Target, an FxLYD domain-containing protein from Erwiniaceae: MKKIFTGVMLGLIVASTGAYADVNNPHAKVTDLHTAKDSNGISYVDGLVQNTSDHVLTMMAVKVNLLKNGVVVADTIGMAQNIQPEQSWKLHAAYPDTDKPDTFQVTEVMTLPH

Starting nanobody, numbered sequentially along its chain: QVQLVESGGGLVQAGGSLRLSCAASERTFIIKSMGWFRQAPGKEREFVAAIKLSDGSTDYADSVKGRFTISRDNNKNTISLQMNSLKPEDTAVYYCAATYVDSPFLPEEFYQHWGQGTQVTVSS

All structures and outcomes here come from computational prediction, and none has been measured.

## Design 1

Together, S103R and L106I are expected to hurt. In the starting binder, CDR3 residue L106 rests against target M79, which S103 only grazes. With a long, charged arginine and a differently branched isoleucine, the binder has no reliable predicted pose, so neither mutation can be singled out.

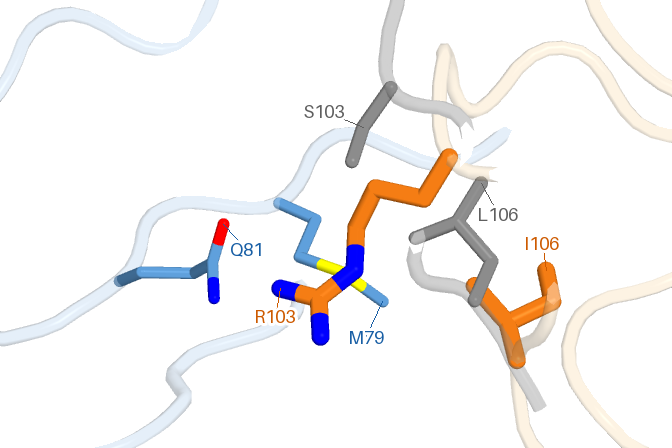
S103R and L106I near target M79 and Q81, with old side chains in gray, new ones in orange and target residues in blue. In every panel, a dashed line is a polar contact in that particular model; only those that persist from model to model count as bonds in the text.

## Design 2

K52R with F110L is expected to help, and the pair becomes the running best. CDR2 position 52 makes no lasting target contact with either side chain. In CDR3, F110 lies across target M59, A61, I77, M79 and M110, while leucine keeps only A61 and I77. Binder L106 leaves target M79, but E109 gains target M110 and Q112 gains I77. The smaller side chain may let its neighbours settle closer, though its effect is not isolated.

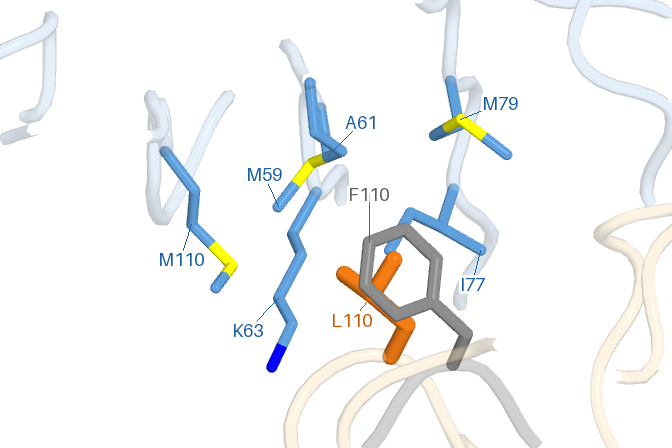
F110L with target M59, A61, K63, I77, M79 and M110.

## Design 3

I30V, V101I and Q112D are expected to hurt badly. In the running best, CDR1 residue I30 sits against target A94, Y95 and P96, binder V101 covers I77 and M79, and binder Q112 meets I77. The mutations resize the hydrophobic residues and put a charge near I77. No dependable pose emerges to show which matters.

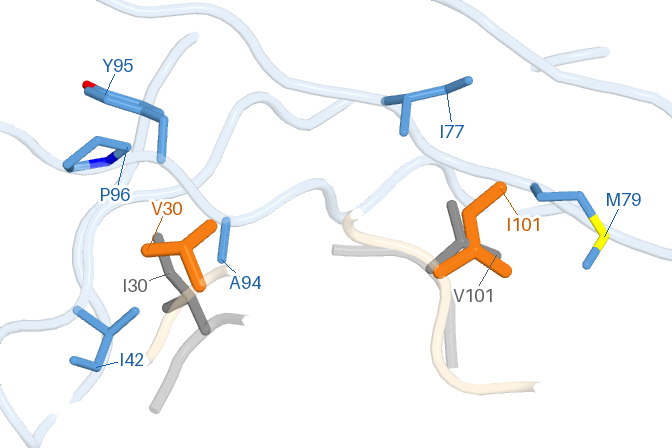
I30V and V101I with target I42, I77, M79, A94, Y95 and P96.

## Design 4

Combining V101T, S103N and L110F is expected to hurt severely. The binding position becomes uncertain. Threonine puts a hydroxyl where binder V101 meets the nonpolar target residues I77 and M79, a plausible cost. Added bulk at binder 103, beside M79, or at 110, beside A61 and I77, could also contribute.

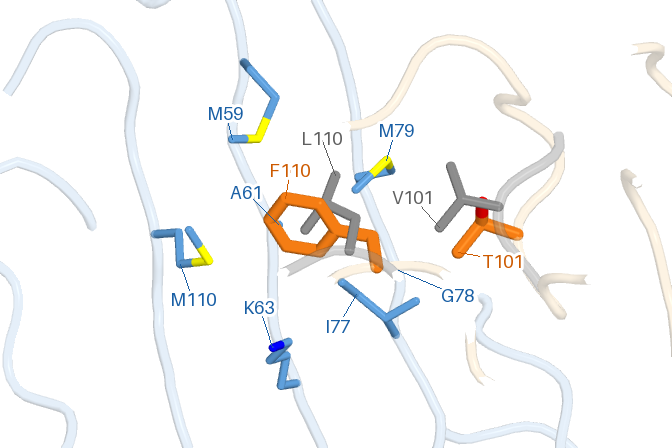
L110F and V101T with target M59, A61, I77, G78, M79 and M110.

## Design 5

P104T is expected to make little difference, and the running best stands. Neither proline nor threonine at this CDR3 position holds a contact with the target. Binder F29 loses touch with target I42, apparently at little cost.

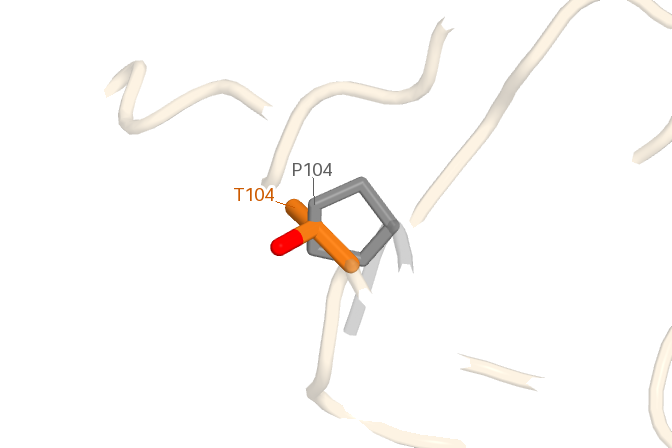
P104T, with no target residue near enough to draw.

## Design 6

I30T plus L110F is expected to hurt greatly. The model cannot place this binder with confidence. Threonine offers target A94, Y95 and P96 less nonpolar surface than isoleucine, while phenylalanine returns a ring beside target A61 and I77. The starting binder accommodates that ring, so it is unlikely to be the whole explanation.

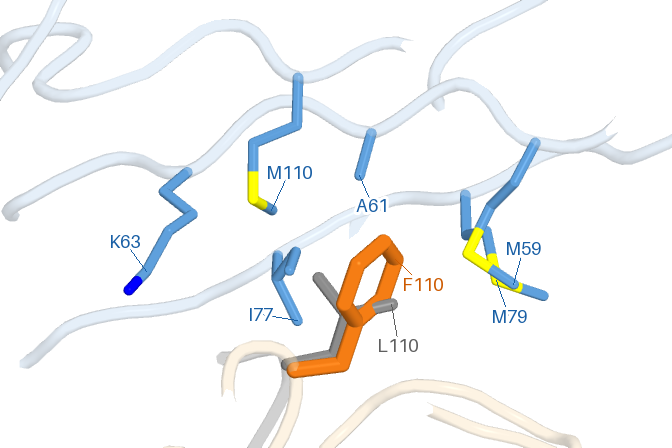
L110F with target M59, A61, K63, I77, M79 and M110.

## Design 7

P104T, L106Y and E108P are expected to help, and all are carried forward. Binder positions 104 and 108 stay clear of the target, and 106 trades a glancing contact with M79 for one with target L112. Elsewhere, binder F105 settles against target M59 and Q81, and binder L110 shifts from A61 to M79. Binder E109 loses its backbone hydrogen bond to K63, and Q112 loosens from I77. Proline restricts the backbone, so a reshaped CDR3 that presents F105 better is one possible explanation.

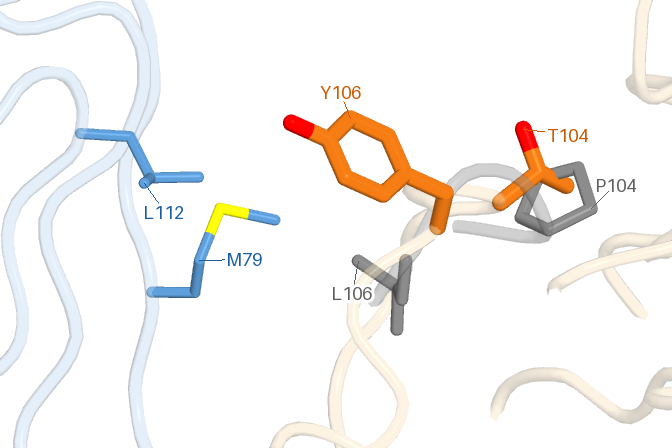
L106Y and P104T with target M79 and L112.

## Design 8

On its own, P107L is expected to help, giving a new running best. The proline skims target M59 and L112, and leucine also reaches target M110, though all these contacts are light. Binder F105 gains target L112, E109 recovers its backbone hydrogen bond to K63, and binder L110 leaves M79. The benefit may come from a freer backbone as much as from leucine's fit to this hydrophobic patch.

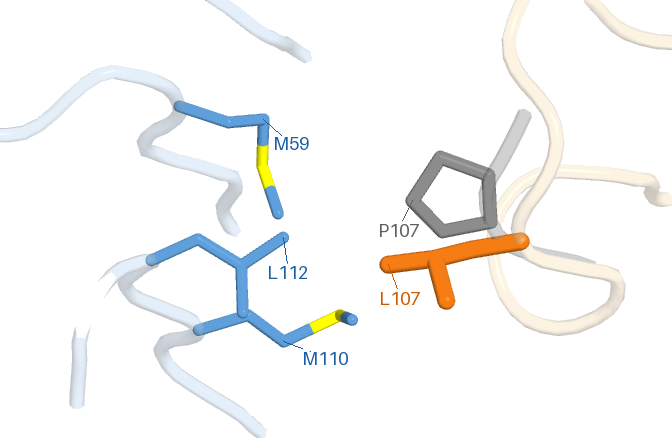
P107L with target M59, M110 and L112.

## Design 9

K32F and F105G are expected to hurt considerably. CDR1 position 32 has no stable target contact before or after. Glycine at binder 105 gives up the ring's contacts with target M59, M79 and L112, although binder L110 regains M79. Uncovering that hydrophobic surface is the likelier cause, but an indirect effect of K32F remains possible.

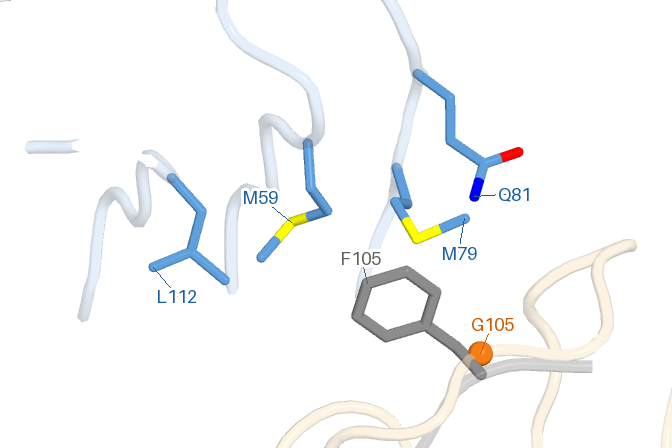
F105G with target M59, M79, Q81 and L112.

## Design 10

F105Y is expected to neither help nor hurt, so the running best keeps phenylalanine. Tyrosine still covers target M59 and M79, and exchanges target L112 for Q81. This suggests that the site suits an aromatic ring and has room for a hydroxyl without rewarding it.

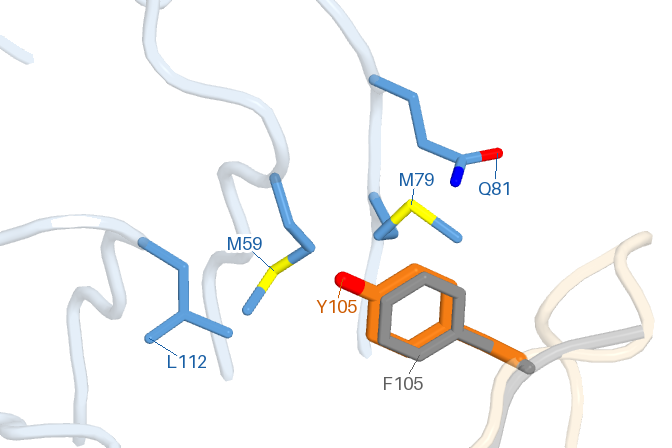
F105Y with target M59, M79, Q81 and L112.

## Design 11

The pair I30S and Y100H is expected to hurt. Serine still touches target A94, Y95 and P96. In CDR3, histidine keeps tyrosine's contacts with target T76 and P96 and adds hydrogen bonds to the backbone of D75 and A94. Binder Q112 gains target D75, while F105 loses target L112. The new bonds may not offset the smaller nonpolar surface at binder 30 and 100.

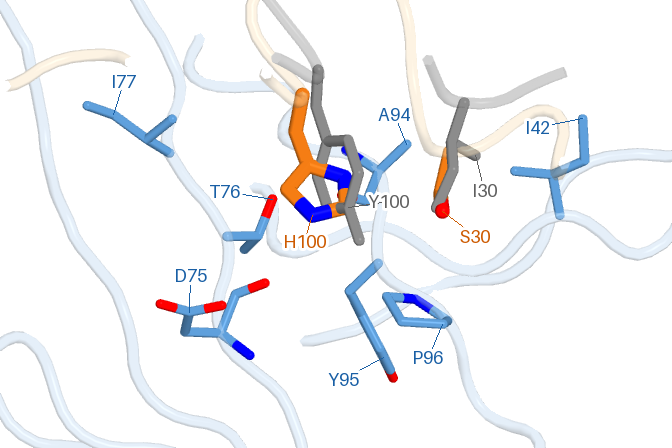
Y100H and I30S with target D75, T76, A94, Y95 and P96.

## Design 12

T99Y, F105L and Q112A are expected to hurt heavily. Binder 99 swaps a faint contact with target I77 for one with M79. Leucine at 105 touches target M59 and Q81 but loses M79 and L112, and alanine at binder 112 gives up I77 and only brushes D75. Binder V101 gains target G78. Thinner coverage of the hydrophobic strands probably contributes, though the mutations cannot be separated.

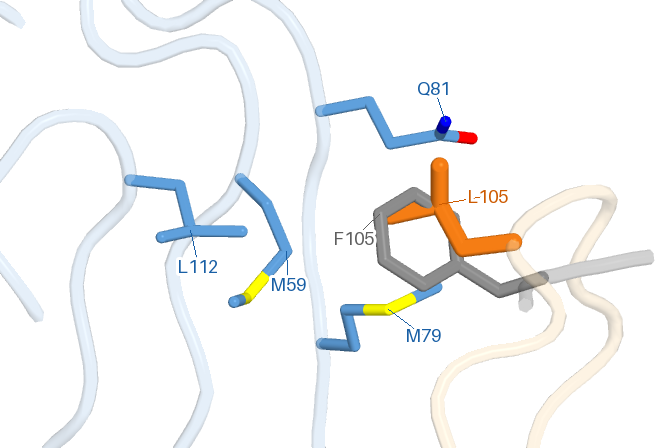
F105L with target M59, M79, Q81 and L112.

## Design 13

Y100D with L107I is expected to hurt a great deal. No trustworthy pose is found. Aspartate replaces the ring lying against target T76 and P96 with a negative charge near target D75, which could repel it. Isoleucine also changes the branching at binder 107, beside target M59, M110 and L112.

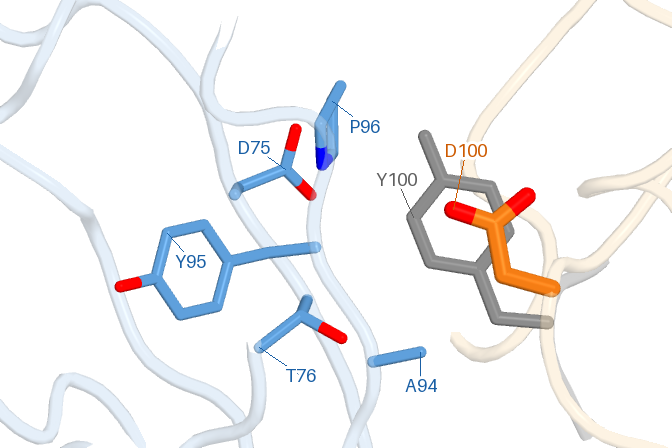
Y100D laid onto the earlier design's pose, with target D75, T76, A94, Y95 and P96.

## Design 14

By itself, Y100L is expected to hurt. Leucine keeps the contact with target T76 but no longer reaches P96. It also has no side-chain hydrogen bond to offer in exchange, which suggests that hydrophobicity alone is not enough here.

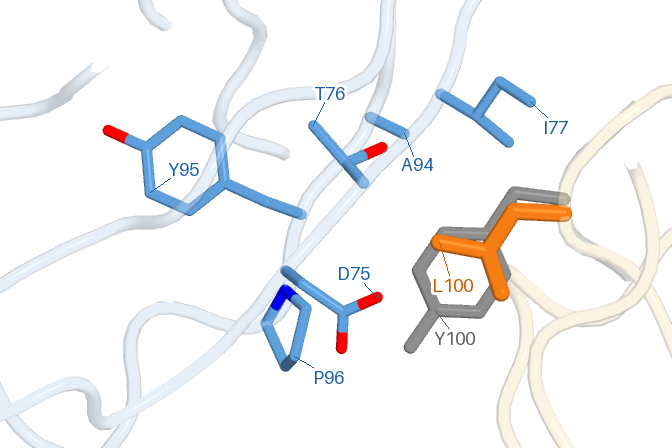
Y100L with target D75, T76, I77, A94, Y95 and P96.

## Design 15

S103Y and L107I are expected to hurt. Where binder S103 grazes target M79 and Q81, tyrosine presses against M79. Isoleucine at 107 closes on target L112 but leaves M59 and M110, and binder F105 loses L112. The mutated residues may make their closer contacts at F105's expense.

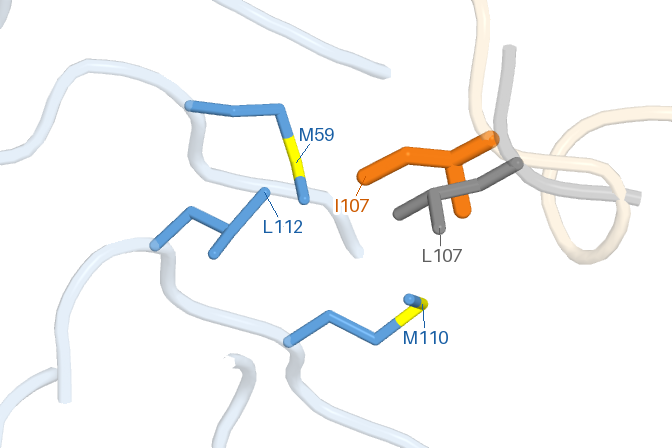
L107I with target M59, M110 and L112.

## Design 16

Y100N together with L110V is expected to help, and this design takes over as the running best. Asparagine replaces tyrosine's packing against target T76 and P96 with hydrogen bonds to T76 and the I77 backbone. Valine at binder 110 meets M79 instead of I77.

Binder T28 now touches target V73 and forms a backbone-to-backbone hydrogen bond with D75, to which binder Q112 also hydrogen bonds. The binder gives up the contacts of F29 with target I42, F105 with target L112, and E109 with target M110. The smaller side chains may let it approach the V73–I77 strand more closely, but neither mutation is tested alone.

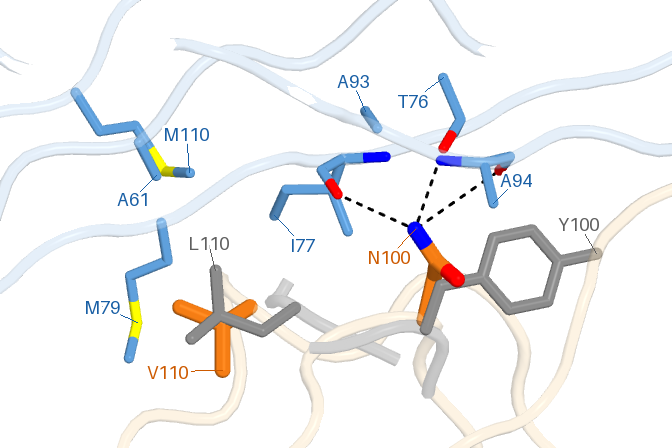
Y100N and L110V with target A61, T76, I77, M79, A94 and M110.

## Design 17

T28A and V110F are expected to hurt sharply. Alanine in CDR1 loses both target V73 and the backbone bond to D75. Phenylalanine adds target I77 to M79, yet binder N100 and Q112 lose their bonds to the backbone of I77 and D75, respectively, and I30 leaves A94. Either the missing threonine or the bulky ring could unseat the binder from this strand.

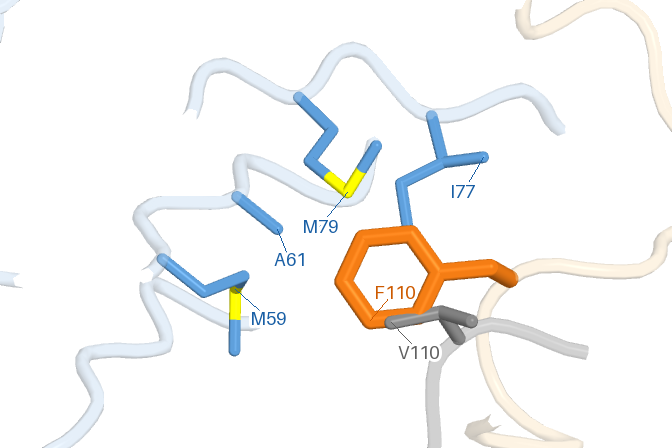
V110F with target M59, A61, I77 and M79.

## Design 18

I30M, S103G and Y106W are expected to hurt substantially. Methionine keeps target A94, Y95 and P96, glycine loses only a slight touch on M79, and tryptophan skims target L112 as tyrosine did. These local changes explain little. The clearer losses are indirect: binder T28 releases target V73 and D75, and N100 loses its bond to the I77 backbone.

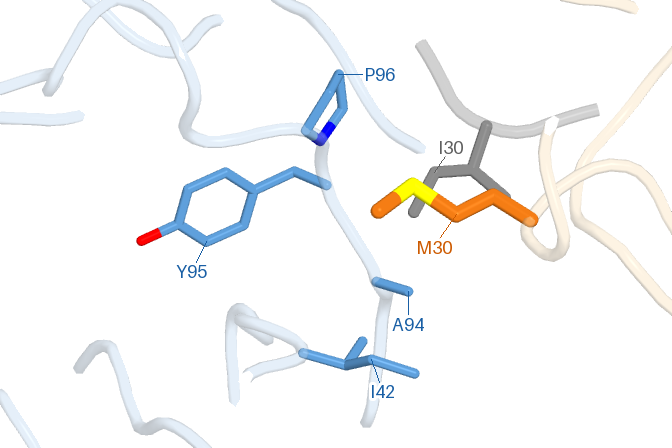
I30M with target I42, A94, Y95 and P96.

## Overall best

Design 16 is the best overall, with a confidently modelled interface, and is predicted to bind far better than the start. It carries K52R, Y100N, P104T, L106Y, P107L, E108P and F110V, the last by way of leucine.

Final sequence: QVQLVESGGGLVQAGGSLRLSCAASERTFIIKSMGWFRQAPGKEREFVAAIRLSDGSTDYADSVKGRFTISRDNNKNTISLQMNSLKPEDTAVYYCAATNVDSTFYLPEVYQHWGQGTQVTVSS

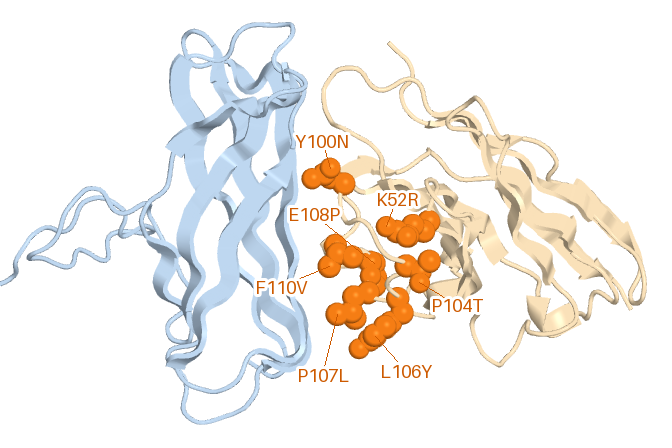
The whole final complex, with the target pale blue, the binder pale orange and side chains that differ from the start as orange spheres.

## What the target wants

The predictions favor nonpolar cover for target M59, I77 and M79, supplied by valine at binder 101, phenylalanine or tyrosine at 105, and a compact residue such as valine at 110. At binder 107, leucine is preferred to proline, the only gain traced to a single mutation.

Along the target's V73–I77 strand, the predictions favor hydrogen bonding, from the binder's T28 backbone and from N100, Q112 and H113. In CDR1, I30 covers target A94–P96, and R27 forms a salt bridge with target D99. Binder E109 adds a backbone hydrogen bond to target K63.

The predictions disfavor leucine in place of tyrosine at binder 100. On weaker evidence, from combined mutations, they also argue against aspartate at 100 or 112, replacing I30, removing the ring at 105, and restoring phenylalanine at 110.